Designing a minibinder for a Xenorhabdus DJ-1/PfpI family protein

Target sequence: MYTVAMVIFDEFTDIDYFLMRDIFGRCRNDFNVKVLGTKPHHTSILGQKVEIDDHISLANDADVVLFSSGQLGTRKVLADDNFINSFKLDRQRQIIGSICSGSFILQKLGLLDGIQATTHPYARSAFINMGADIEDKPLVVRGNIGTAGGCLSAMYLTGWIAEKLFDSEKRRKMHHPLIPVNQHELFENIIADAISDAKK

Starting binder: MEKSSEELREYMLKKIRDLREKIKENGSDLEALRELLDEAREIIKNSNDYELVMTIFYDIVDILFDYGGDEVKEDVEELHEYVLDMQ

A model of the two together, with the target as the first chain:
């Protein structure tokens, strides 16, 4: 069983968090999901209150660390030294991922130094301004770090993690409940290709 | 002549980048930041191109958070509410 730390903050983007939370949460024998934050609860941009399991510093002990996204909310935590200084992540030991503007947090932490990354297409210019080396793919994987852009790219990020920790059969099983009727082969091809291309 | 969405994007992103460079050399300039915000707001309000709107929004918020301080926070929140209502 692997500990998956999901980091959220006020004004987090609903679907980017909840899609990943749902995918890992269905696999209760494989993943122990911990929702991390700085307050007893955080409210999404759409007003959903989410109870926090533990402080963000627990991410330092997790097998997998995932940073959620935001619009204004991401910029607020980037400016919060207490938030930023709570992380002492180890990209040699931990699997670290981001969805959309969550990549800004990885950049701020220095975790993207010397490697390519991606982000939400609308945040591309801002990400470059932070000094990022952008590769225009929906998922970019370098070692233990995966960055994904676009809400549906959560399928690629979670799929990569499943393949890295288990295999492609586990990945297909994890994603199966999400696939539209009669589209399993179509989505398998799309997901498998995105994960394979992400490593190149 | 009306600029295309792509021309407006390049125009605004260049203006934001140029002001950031000037601020790095000469220090923060709140009047210039507010003028930039006003121009971004006008482009956003007159656009039906959500990609243009969100691209400009990310970049304008970035420079305003770095250099605008408390003086622009309410304006940024107001712009964000407007952008959220555009969907």

Nothing here is measured: all structures and binding effects are computed predictions.

1. Is the predicted effect of V76T on affinity positive, negative or null? Negative. The binder's Val76, in helix 4, rests against target Leu72, whereas threonine only grazes it, and binder Asp59 loses its hydrogen bond to target Asn129. A polar hydroxyl probably suits this greasy neighbour less than a methyl does.

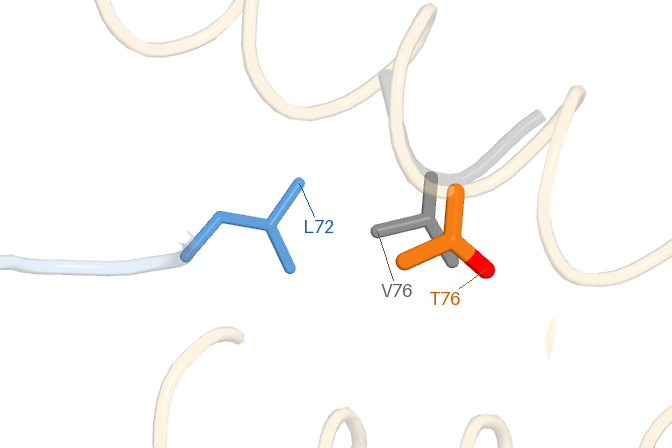
V76T beside target Leu72, with the old side chain gray, the new one orange and target residues blue. Throughout, dashed lines are the polar contacts of just the one model drawn; the text goes by what most predictions agree on, which may be fewer bonds.

2. Do the swaps M54F and L84F together make a weaker binder? Yes, it is predicted to be weaker. In helix 3, Met54 touches target Gln71 and Tyr122, but phenylalanine keeps only Tyr122. In helix 4, Phe84 retains the leucine's contact with target Ile45 and adds Leu46. Losing Gln71 may outweigh that gain, though the round cannot separate the swaps.

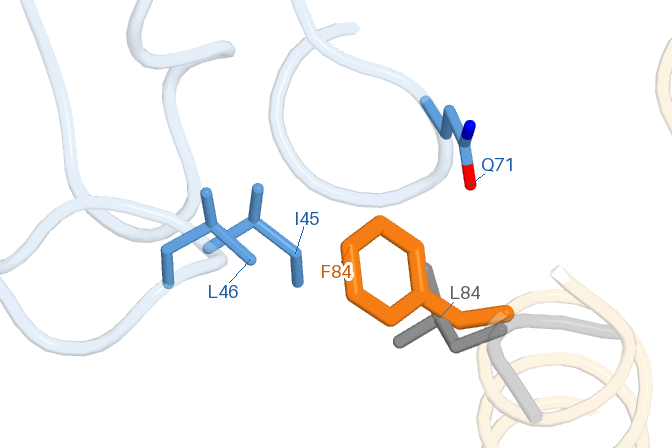
L84F with target Ile45, Leu46 and Gln71.

3. If we introduce F57M, should we expect an improvement? No, expect a decline. Phe57 in helix 3 brushes target Gln71, and methionine brushes Leu72 instead. Nearby, binder Asp59 loses contact with target Ser125 and its hydrogen bonds to Asn129 and the Ala126 backbone. The ring may help by holding the helix in position.

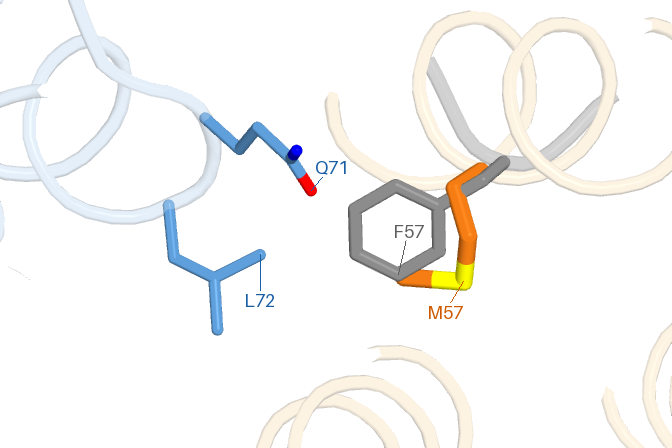
F57M with target Gln71 and Leu72.

4. Does a variant with Y50M and V61E gain or lose affinity against the parent sequence, the best design so far? It loses a great deal of predicted affinity. In helix 3, Met50 keeps little of the tyrosine's contact with target Tyr122. Glu61 touches target Arg75 as valine did, adding a salt bridge to it and contact with Leu72. However, binder Asp66 loses its own bridge to Arg75, and Asp59 its bond to target Asn129, so the new charge may merely displace an existing pairing. Either swap could be responsible.

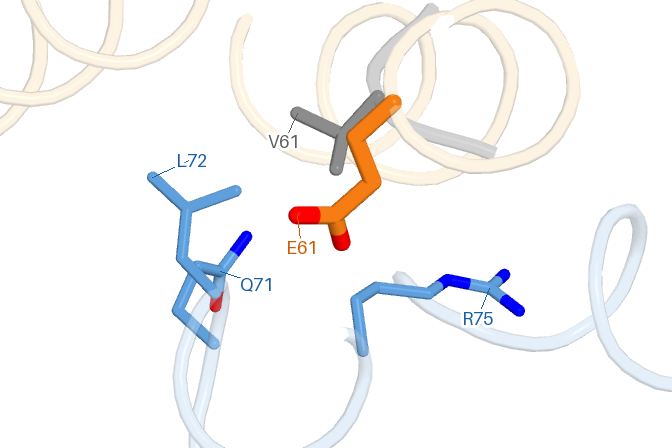
V61E with target Gln71, Leu72 and Arg75.

5. What is the predicted effect of E25K with D62Q? Positive, and this becomes the parent sequence. Position 25 in helix 1 has no lasting target contact with either residue. In helix 3, Asp62 forms a salt bridge with target Arg75; the longer, neutral glutamine lies against Arg75, Ala126 and Asn129, hydrogen bonding to Asn129 and the Ala126 backbone. These contacts suggest Gln62 matters more, although the swaps come together.

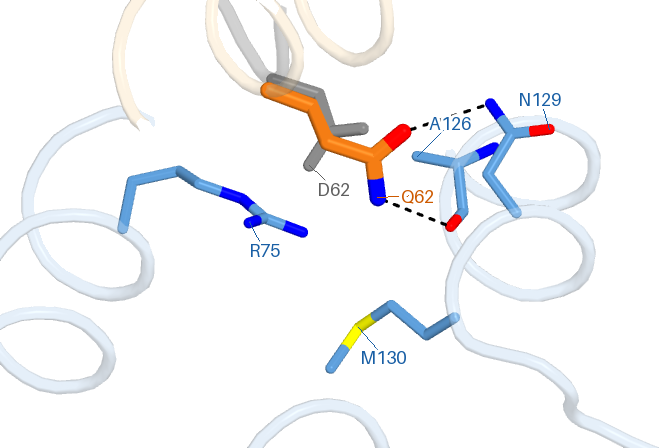
D62Q with target Arg75, Ala126, Asn129 and Met130.

6. Might L13R weaken the binder? Yes, it is predicted to be much weaker. Leu13 in helix 1 lightly touches target Ser125, and arginine hydrogen bonds to it. But binder Asp59 loses its close fit against Ser125, and both Asp59 and Gln62 lose their bonds to target Asn129. The long, charged side chain seems to disrupt a polar network worth more than its own bond.

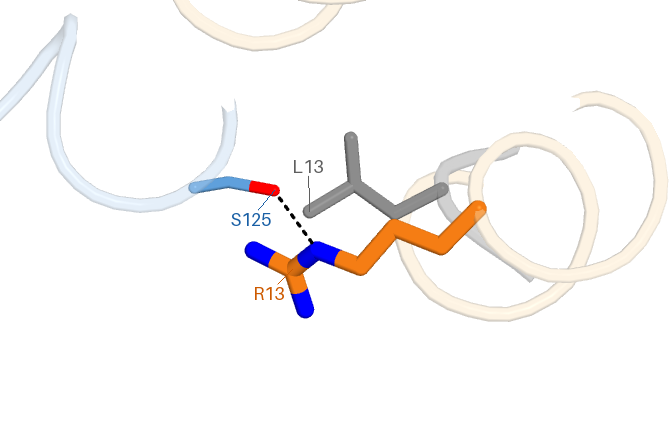
L13R beside target Ser125.

7. Should we expect Y50E to improve the binder? Yes, an improvement is expected, and the swap is kept. Both side chains lie against target Tyr122, so an aromatic ring appears unnecessary here. Contacts firm up elsewhere: binder Leu13 with target Ser125, Phe57 with Gln71, and Asp59 with Ala126. Glutamate may let the binder settle more closely, but its own contacts do not explain the gain.

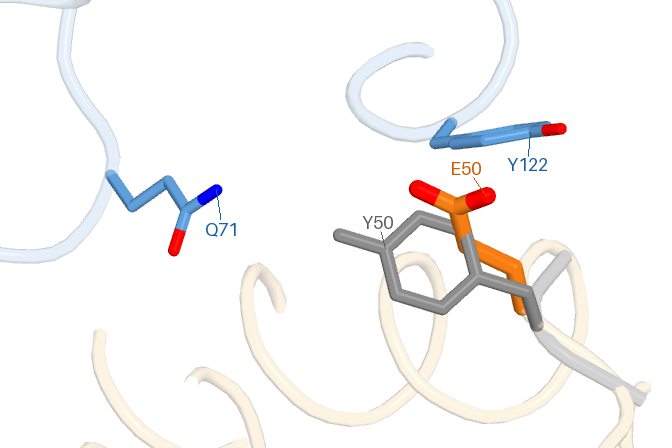
Y50E with target Gln71 and Tyr122.

8. Does Q62D gain or lose affinity relative to the parent sequence? It loses predicted affinity. Aspartate restores the salt bridge to target Arg75, and binder Asp66 forms one too, but the glutamine's hydrogen bonds to target Ala126 and Asn129 vanish. This reversal isolates position 62 and supports the inference that reaching those residues counts for more than pairing charges.

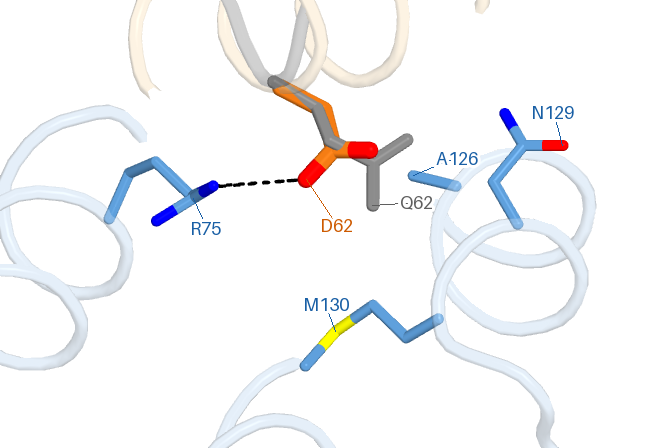
Q62D with target Arg75, Ala126, Asn129 and Met130.

9. Is the modelled effect of Q62V positive, negative or null? Strongly negative. Valine still touches target Arg75, but its short, nonpolar side chain cannot replace the glutamine's bonds to Ala126 and Asn129. It also lacks aspartate's compensating salt bridge, which may explain the larger drop.

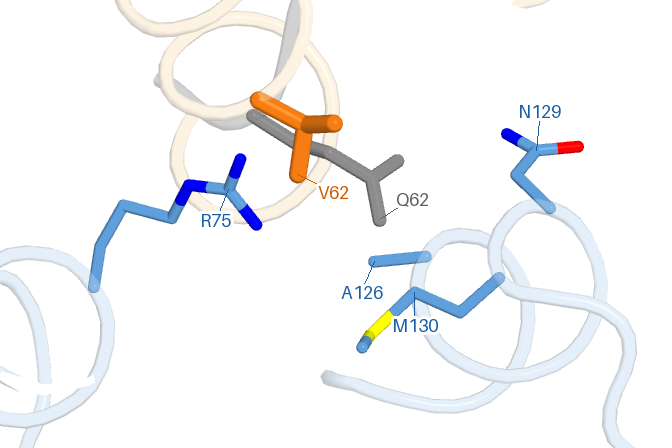
Q62V with target Arg75, Ala126, Asn129 and Met130.

10. Would R20H with L84F give a weaker binder? Yes, in the prediction. Arg20 in helix 1 skims target Asn129, while histidine makes no stable contact. Phe84 again adds target Leu46 to Ile45, but binder Phe57 slips from target Gln71, and Tyr58 from Ser101 and Phe104. Both pairs containing L84F fall behind, which casts suspicion on the bulkier ring without isolating it.

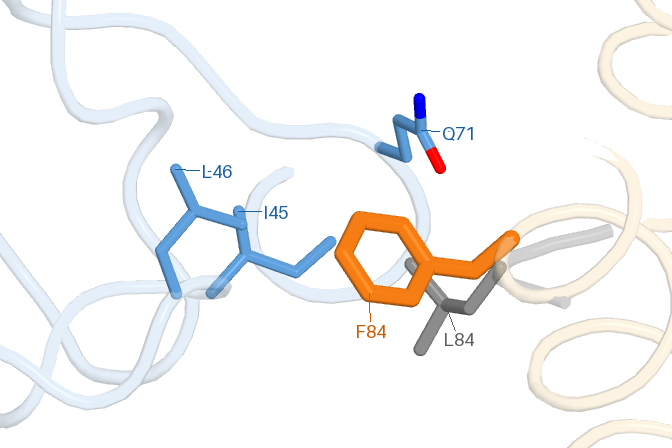
L84F with target Ile45, Leu46 and Gln71.

11. If we make T55N, should binding improve? No, expect a steep decline. Thr55 in helix 3 hardly meets target Tyr122, whereas asparagine hydrogen bonds to the backbone of Tyr122, Arg124 and Ser125. Meanwhile, binder Leu13 and Asp59 lose their snug contact with Ser125, and Asp59 its bond to the target's Ala126 backbone. Asparagine plausibly competes for a surface its neighbours already serve well.

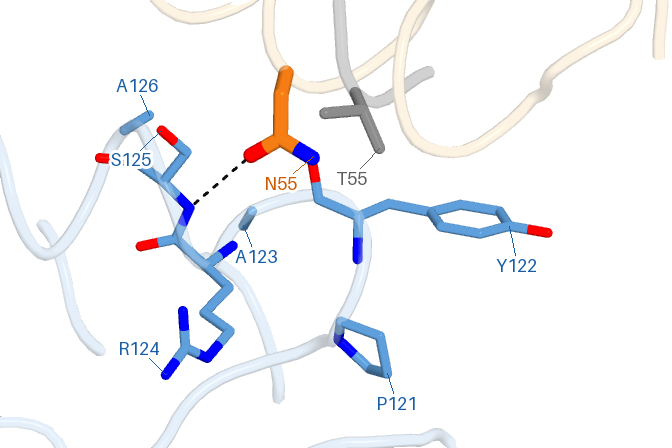
T55N beside the target stretch from Pro121 to Ala126.

12. Does combining R20Q and D66E gain or lose affinity? It loses affinity in the model. Gln20 turns arginine's faint contact with target Asn129 into a hydrogen bond, but binder Asp59 loses its bond to that same residue. In helix 3, Glu66 gives up aspartate's slight touch on target Arg75. Asn129 may simply be trading partners; neither swap can be blamed alone.

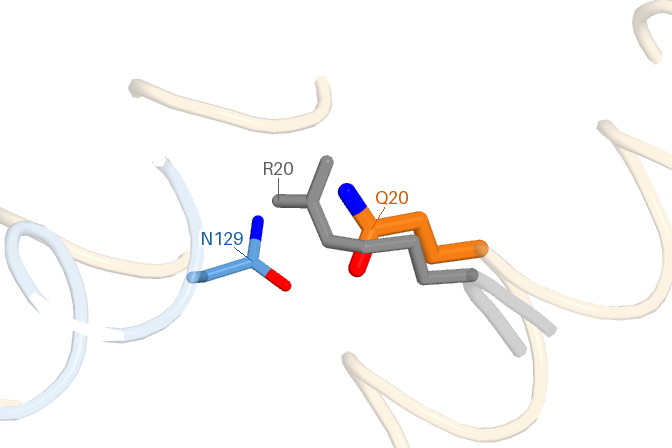
R20Q beside target Asn129.

13. What predicted effect do V61T and F65Y have together? A positive one, and both enter the parent sequence. Thr61 touches target Arg75 more lightly than valine did. Tyr65, also in helix 3, preserves phenylalanine's contacts with target Leu72, Arg75, Lys76 and Ala79, while binder Arg17 gains a hydrogen bond to target Asn129. Hydroxyls may suit this partly charged surface, but the contacts explain little and neither swap is tested alone.

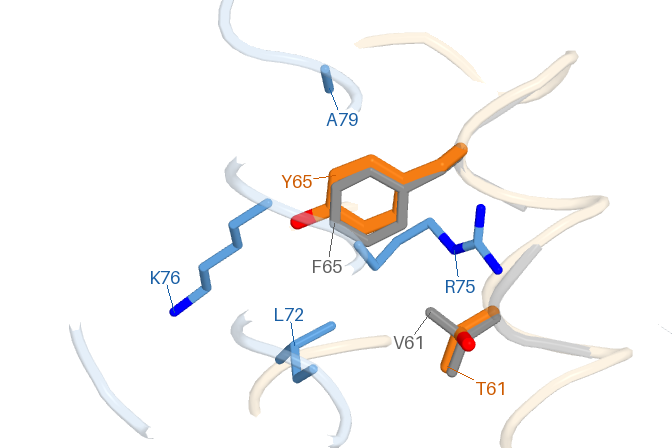
F65Y and V61T with target Leu72, Arg75, Lys76 and Ala79.

14. Do Y58E and Q62E together weaken the binder? Yes, the predicted weakening is large. Tyr58 in helix 3 nestles among target Gln71, Ser101, Phe104, Tyr122 and Ala123 and hydrogen bonds to the Gly70 backbone; glutamate makes only glancing contacts. Glu62 keeps the bond to target Asn129 but loses Ala126, and binder Arg17 loses its bonds to target Ser125 and Asn129. Removing the ring is probably costly, though both swaps may contribute.

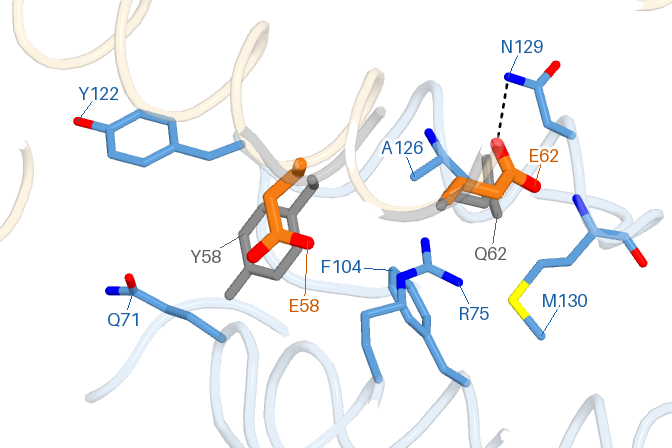
Y58E and Q62E with target Gln71, Arg75, Phe104, Tyr122, Ala126 and Asn129.

15. Should we expect E51F with Q62Y to improve binding? No, expect a large decline. In helix 3, Phe51 adds target Pro121 to glutamate's contact with Tyr122. Tyr62 reaches target Leu78 and Phe104 but forfeits the glutamine's hydrogen bonds, and binder Arg17 again loses its bonds to target Ser125 and Asn129. Extra nonpolar contact apparently cannot replace this network, though the swaps' shares are unknown.

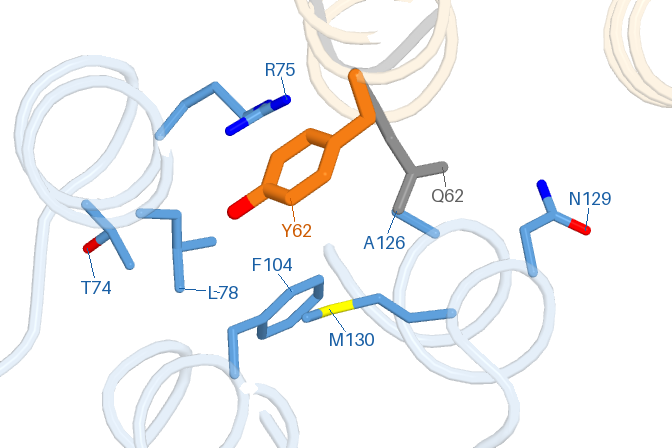
Q62Y with target Arg75, Leu78, Phe104, Ala126 and Asn129.

The best design comes from round 13 and carries E25K, Y50E, V61T, D62Q and F65Y. It is predicted to bind far better than the starting binder, with a confidently modelled interface.

Final binder: MEKSSEELREYMLKKIRDLREKIKKNGSDLEALRELLDEAREIIKNSNDEELVMTIFYDITQILYDYGGDEVKEDVEELHEYVLDMQ

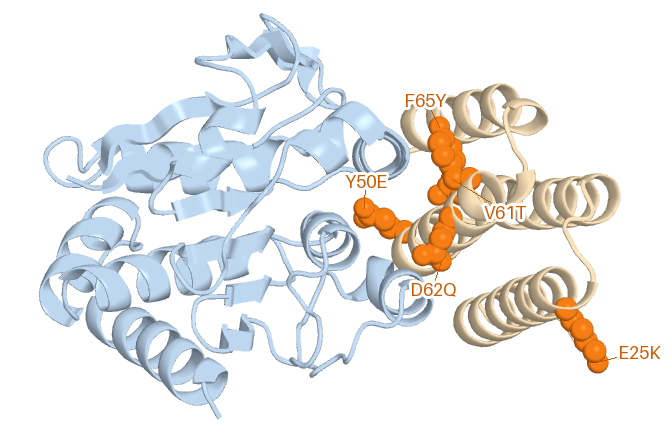
The final complex, with the target pale blue, the binder pale orange and side chains that differ from the start as orange spheres.

The predictions favor a binder whose helix 3 carries most of the interface. They favor tyrosine at 58 reaching in between target Gln71, Phe104 and Tyr122, flanked by Met54 and Phe57, and an aromatic ring at 65 across target Leu72, Arg75, Lys76 and Ala79. Glutamate is preferred to tyrosine at 50. In helix 4, nonpolar Val76 and Leu84 cover target Leu72 and Ile45, while His80 bonds to Gln71.

Target Ser125, Ala126 and Asn129 appear to want well-placed hydrogen bonds, supplied by binder Arg17, Asp59 and Gln62, whose long, neutral amide beats both aspartate and valine. The predictions argue against arginine at 13, asparagine at 55 and, more generally, any new bond or added bulk that displaces this network.